# Substitutions in a nanobody against CutA

The target is the bacterial divalent-cation tolerance protein CutA.

Target sequence: MAKGHGEILILTTIAHTETATDFIKGLVEKRLAACVTRLPGAHSLYHWESNELTDDPELVLLIKSHHSRLAEIEKYFEDEHPYTVPELLVFDIDHIGDAYRGWLMKEIGL

Starting nanobody, numbered sequentially along its chain: DVQLVESGGGLVQPGGSLRLSCAASESVPLSGKVAWYRQGPGEQRELVAVILSWGSADYADSVKGRFTISRDNAKNMVYLLMSNLRPEDTAVYYCNRGTSGPWGQGTQVTVSS

Folding the sequences together gives this model.
Amino acid sequence: MAKGHGEILILTTIAHTETATDFIKGLVEKRLAACVTRLPGAHSLYHWESNELTDDPELVLLIKSHHSRLAEIEKYFEDEHPYTVPELLVFDIDHIGDAYRGWLMKEIGL
Amino acid sequence: DVQLVESGGGLVQPGGSLRLSCAASESVPLSGKVAWYRQGPGEQRELVAVILSWGSADYADSVKGRFTISRDNAKNMVYLLMSNLRPEDTAVYYCNRGTSGPWGQGTQVTVSS
Repeated sequence: MAKGHGEILILTTIAHTETATDFIKGLVEKRLAACVTRLPGAHSLYHWESNELTDDPELVLLIKSHHSRLAEIEKYFEDEHPYTVPELLVFDIDHIGDAYRGWLMKEIGL
Repeated sequence: DVQLVESGGGLVQPGGSLRLSCAASESVPLSGKVAWYRQGPGEQRELVAVILSWGSADYADSVKGRFTISRDNAKNMVYLLMSNLRPEDTAVYYCNRGTSGPWGQGTQVTVSS
């Protein structure tokens, strides 16, 4: 296992509909992400418009990529994420397995 | 960002139908996602439907089963087919690619008997 060098994990949420399928497919097909893991069964609780409390079911998406693709991913979110205000949370990967790093970098063309 | 122009609004009876249209105000392609919003009297603007560049779509719960968003890439147009309209659907309808671009004038839909 090696210390990370620009590999990132991106967290976002999305309605569990066919738009999620297309959004995810585009990330992988465009080589913006090596892998997208979808986690079903999530609910997000938050205030929406005039303090109305909303409890929404969502998919959590874990997007595995590299910082060198981040600008393109931001543009992709702007262009294709179905939410008006999508979350795009970026986490630096501190350590990564050697085999997985090799595969990840290859899949995003780095 | 590109100004989008809404059209097709009008006065209809409850249970009626309308098709709204969304076009770019310039001769540039209408690419990426497009969403319809509406704003009723004294209300905040709310998302109604969104369509991705691939054609998949999502809807607000209040319009599911009654409204259909579609796109025709050859004509560079996005449509909102509204069916089984109710008085609570009365609003100014807007299309946009998010909340960050300029909003058009919208198109008024009024549902009353």

All structures and changes in binding described here are computational predictions, and none has been checked by experiment.

## V50I, S56R and A57D

Together, V50I, S56R and A57D in CDR2 are predicted to be very harmful. In the starting design, V50 packs against target P82, S56 hydrogen-bonds to target D22, and A57 grazes target T19. The variant has no reliable bound pose. Arginine may be too long to replace serine here, but the three effects cannot be separated. The starting sequence remains the working design.

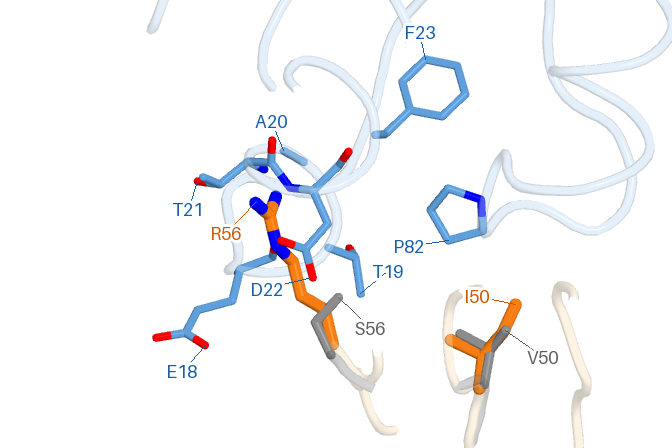
S56R and V50I overlaid on the earlier pose, with old side chains gray, new ones orange and target residues, including E18, T19, D22 and P82, blue. Only one of the repeated predictions is pictured each time, with dashes for its possible hydrogen bonds; the text counts only contacts that most of the models share.

## V50F and L52V

Pairing V50F with L52V is also predicted to be strongly harmful. Binder V50 and L52 both rest on target P82, and L52 reaches target T19 too. Enlarging one side chain while shortening the other may spoil that shared fit, though the new contacts are uncertain.

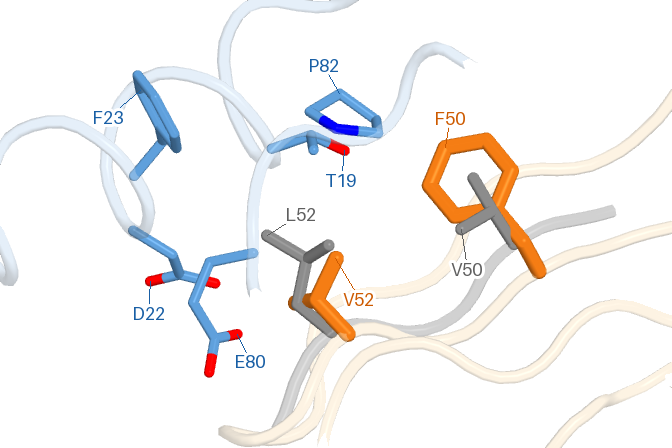
L52V and V50F beside target T19, F23 and P82.

## S53R, S56H and D58T

The prediction for S53R, S56H and D58T is a very harmful change. All three original side chains form hydrogen bonds: S53 to target E80, S56 to target D22, and D58 to target T17 and T19. The variant cannot be placed confidently, suggesting that polar replacements also need suitable length and geometry.

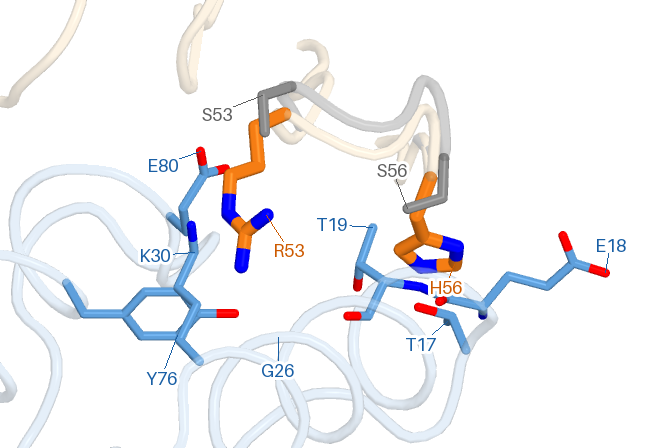
S53R and S56H overlaid on the earlier pose near target E18, T19 and E80.

## T99V

T99V, in CDR3, is predicted to be harmless, with no clear gain. Valine resembles threonine in shape and packs against the same target residue, T84, so the binder's hydroxyl seems dispensable. The working design stays as it is.

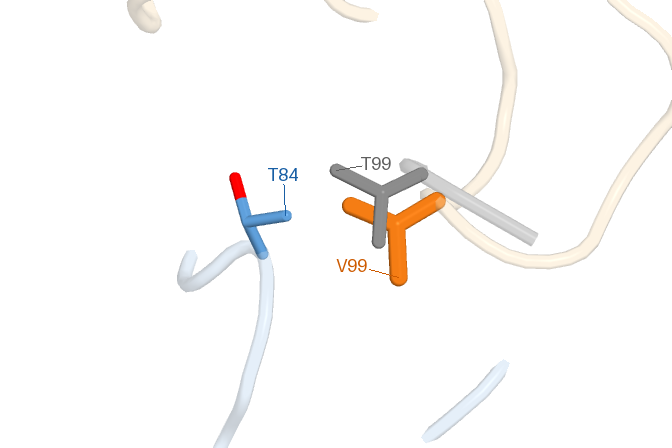
T99V next to target T84.

## L52I, A57T and T99W

Combining L52I, A57T and T99W is predicted to be highly harmful. No dependable pose emerges. Isoleucine branches closer to the backbone than leucine and may sit poorly on target T19 and P82, while tryptophan may crowd target T84. Neither idea is tested alone.

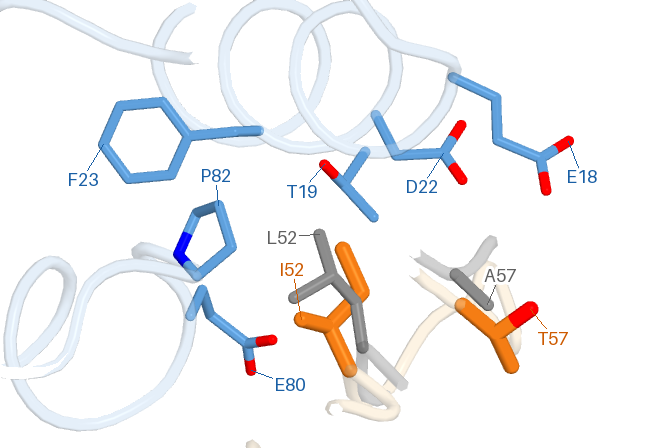
L52I and A57T near target E18, T19 and P82.

## S53G, S56A and D58K

The variant with S53G, S56A and D58K is predicted to be very harmful to binding. It removes the hydroxyls that bond to target E80 and D22 and reverses the charge facing target T17 and T19. Losing this polar network could explain why no convincing complex forms.

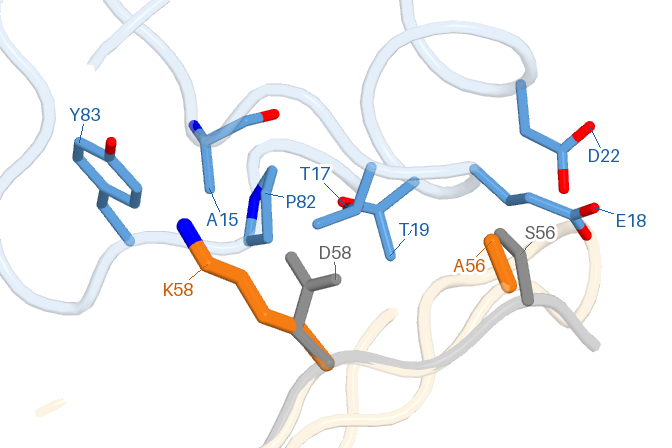
D58K and S56A overlaid on the earlier pose near target T17, T19 and D22.

## G98N

G98N, in CDR3, is predicted to be helpful and enters the working design. Glycine makes no steady target contact, whereas asparagine just brushes target E78. So light a touch hardly explains the gain; replacing a flexible glycine may also steady the loop.

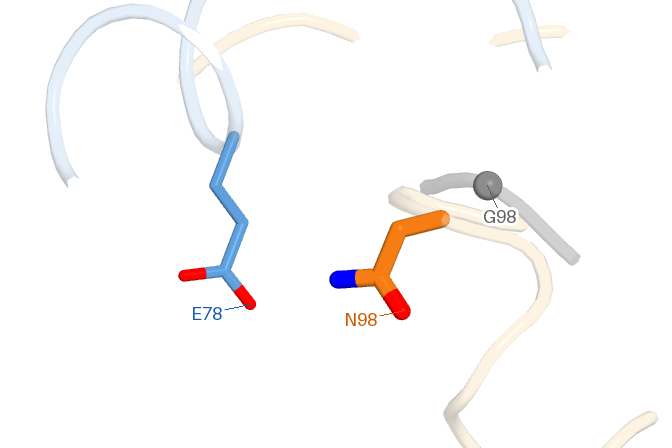
G98N beside target E78.

## L52A

On its own, L52A is predicted to be severely harmful. Alanine lacks the branched hydrocarbon that leucine lays against target T19 and P82, and the bound pose becomes unreliable. This single substitution points to binder L52 as an anchor.

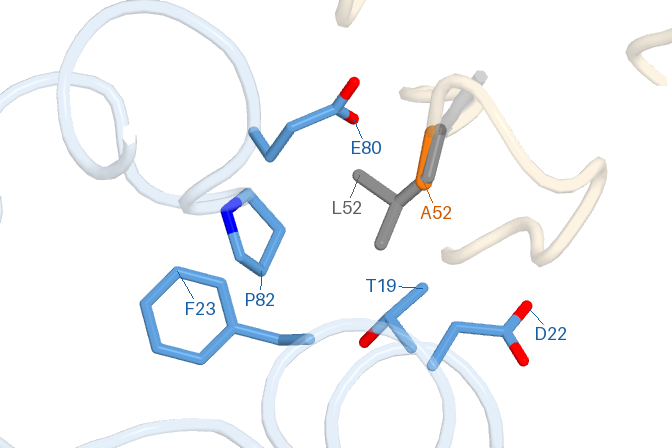
L52A overlaid on the earlier pose near target T19, F23 and P82.

## K33R, S56Q and T99S

K33R, S56Q and T99S are jointly predicted to be very harmful. Binder K33, in CDR1, lies along target D79, E80 and H81 and hydrogen-bonds to the backbones of target H81 and Y83. Arginine's broader tip may fit badly, or glutamine may overshoot target D22. Without a trustworthy pose, the cause stays open.

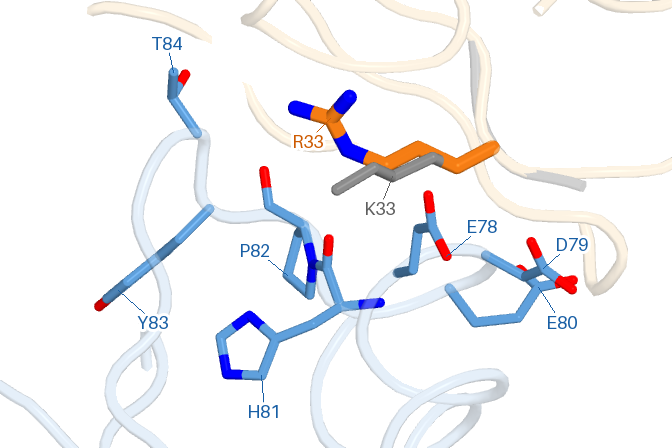
K33R overlaid on the earlier pose along target E78 to T84.

## W54A and T99V

W54A with T99V is predicted to be helpful, and both join G98N in the working design. Binder W54 touches target D22, G26, Y76 and E80, while alanine keeps only D22. Binder V99 still meets target T84, and framework Y37 gains packing there.

Since T99V alone made little difference earlier, W54A is the likelier contributor. A bulky ring beside acidic side chains may cost more than its contacts return.

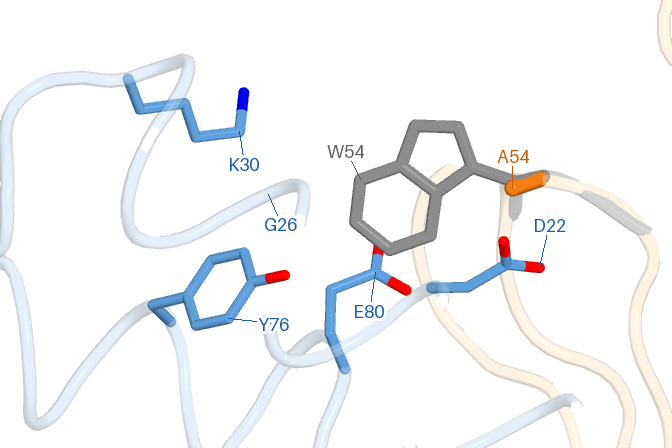
W54A with target D22, G26, Y76 and E80.

## A54P

A54P is predicted to be strongly harmful. Alanine rests against target D22, but the proline variant finds no secure pose. Proline restricts the backbone and removes its amide hydrogen, which may distort the CDR2 turn carrying binder S53 and S56.

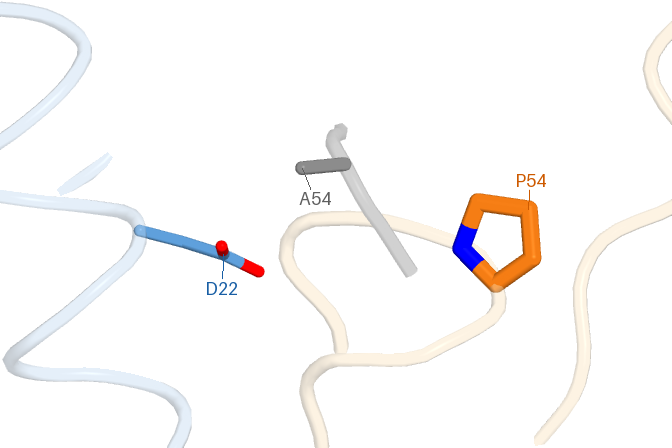
A54P overlaid on the earlier pose beside target D22.

## K33A, V50I and S53F

A very harmful effect is predicted for K33A, V50I and S53F. Alanine cannot reach the target backbone at H81 and Y83 as lysine does, and phenylalanine lacks serine's hydroxyl for bonding to target E80. Either loss, or the added bulk at target P82, could explain the ill-defined complex.

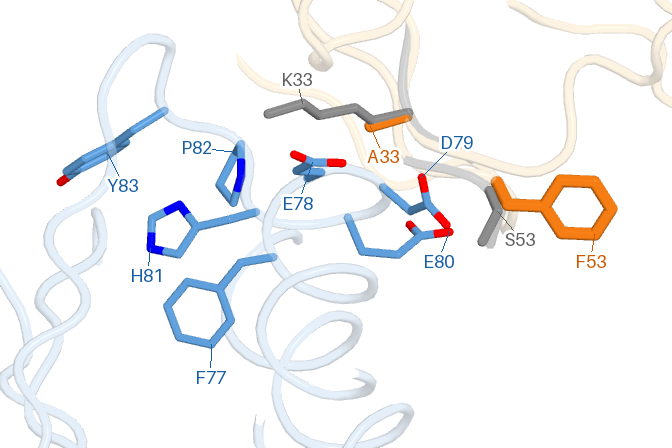
K33A and S53F overlaid on the earlier pose near target D79, E80, H81 and Y83.

## L52F and A57T

L52F with A57T is predicted to be highly harmful, and the variant does not dock convincingly. Phenylalanine is hydrophobic like leucine, but its flat ring may not suit the space by target T19 and P82. A57T could also contribute.

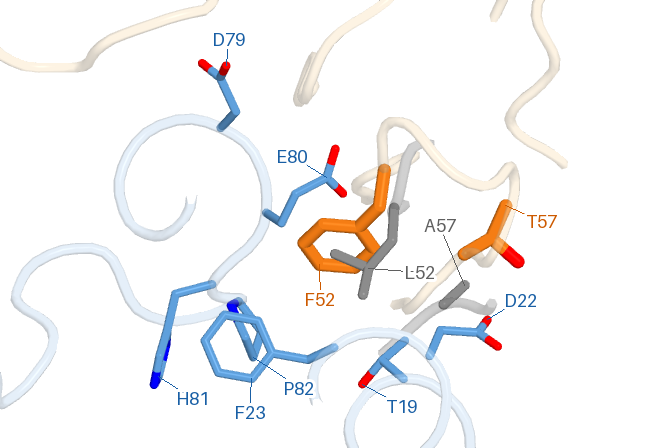
L52F and A57T near target T19, F23 and P82.

## L52N

L52N alone is predicted to be very harmful. Asparagine gives up leucine's packing on target T19 and P82 to touch and hydrogen-bond with target D22, while binder A54 loses its own contact with that residue. The new hydrogen bond apparently cannot repay the lost nonpolar packing.

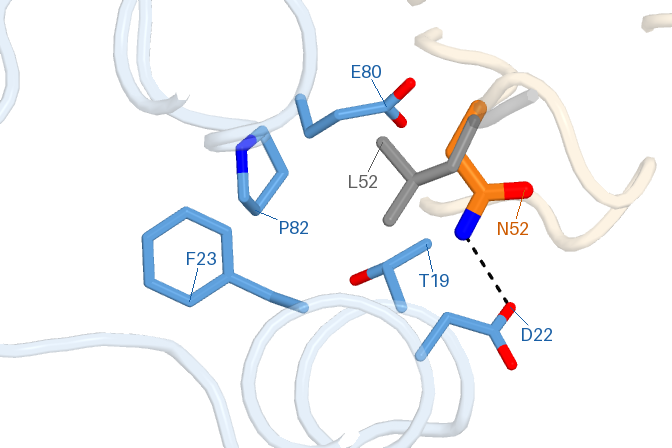
L52N with target T19, D22 and P82.

## V28G, L30I and G101S

V28G and L30I in CDR1, together with G101S in CDR3, are predicted to be helpful, and all three are carried forward. None of these positions steadily touches the target before or after, so contacts do not explain the gain. An effect on loop shape is possible, but no single substitution can be credited.

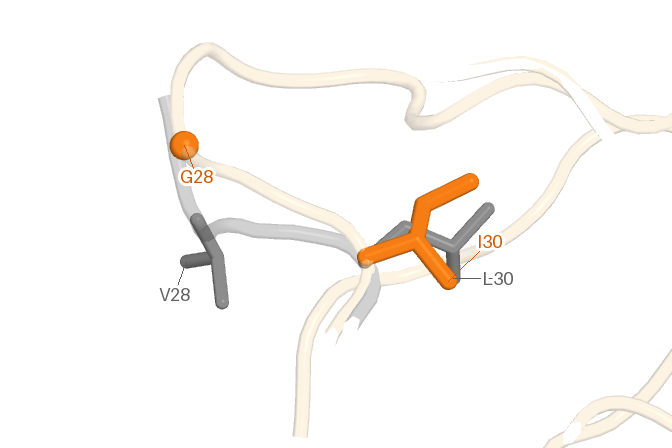
V28G and L30I, with no target residue close enough to be drawn.

## G32A, V50F and A54L

The combination of G32A, V50F and A54L is predicted to be strongly harmful. Each new side chain adds packing: A32 on target D79, F50 on target T19 as well as P82, and L54 on target K25 as well as D22. Binder S56 also gains contacts with target D22.

However, binder K33 loses its hydrogen bond to the target Y83 backbone, and binder Y37 loses both its bond and its packing with target T84. The added bulk may tilt the nanobody away from these more valuable contacts.

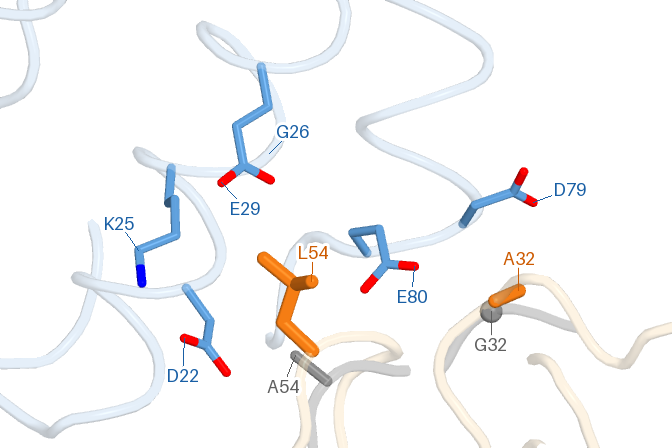
A54L and G32A near target D22, K25, D79 and E80.

## K33R and N98R

K33R with N98R is predicted to be harmful, so neither is kept. Binder R98 forms a salt bridge with target E78 but also approaches the like-charged target K75. Binder R33 loses lysine's packing on target H81 and its bond to the target Y83 backbone, and binder D58 lets go of target T19. These costs seem to outweigh the salt bridge.

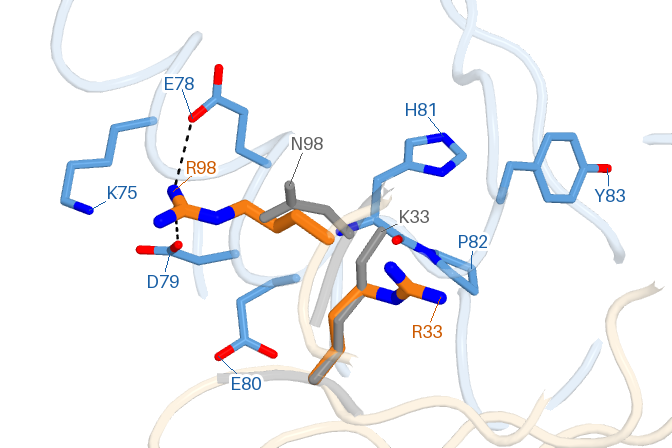
K33R and N98R with target K75, E78, H81 and Y83.

## The resulting design

The best design carries V28G, L30I, W54A, G98N, T99V and G101S and is predicted to bind far better than the starting nanobody. Its confidently modelled interface keeps the original hydrogen bonds and adds a salt bridge between the unchanged binder R97 and target D79.

Final sequence: DVQLVESGGGLVQPGGSLRLSCAASESGPISGKVAWYRQGPGEQRELVAVILSAGSADYADSVKGRFTISRDNAKNMVYLLMSNLRPEDTAVYYCNRNVSSPWGQGTQVTVSS

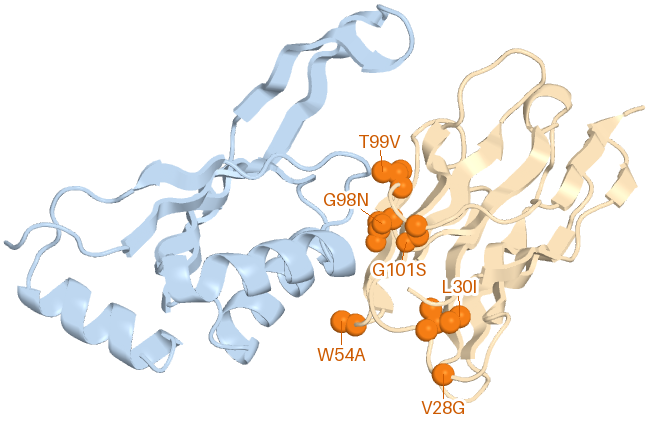
The final complex, with the target pale blue, the binder pale orange and side chains that differ from the start as orange spheres.

## What CutA wants from a binder

The predictions favor a closely fitted aliphatic patch on target P82, supplied by binder V50 and especially L52, which also covers target T19. Around it they favor short polar side chains: binder S53 for target E80, S56 for target D22, and D58 for target T17 and T19. Along the target's stretch from D79 to T84, they favor lysine at binder position 33, tyrosine at 37 and arginine at 97. Apart from L52, these preferences rest on combined substitutions or modelled contacts.

At the binder's margins, the predictions favor alanine at 54, asparagine at 98, and valine or threonine at 99. They argue against shrinking L52 or making it polar, placing proline at 54, and adding bulk or charge at the expense of the hydrogen bonds made by binder K33, Y37 and D58.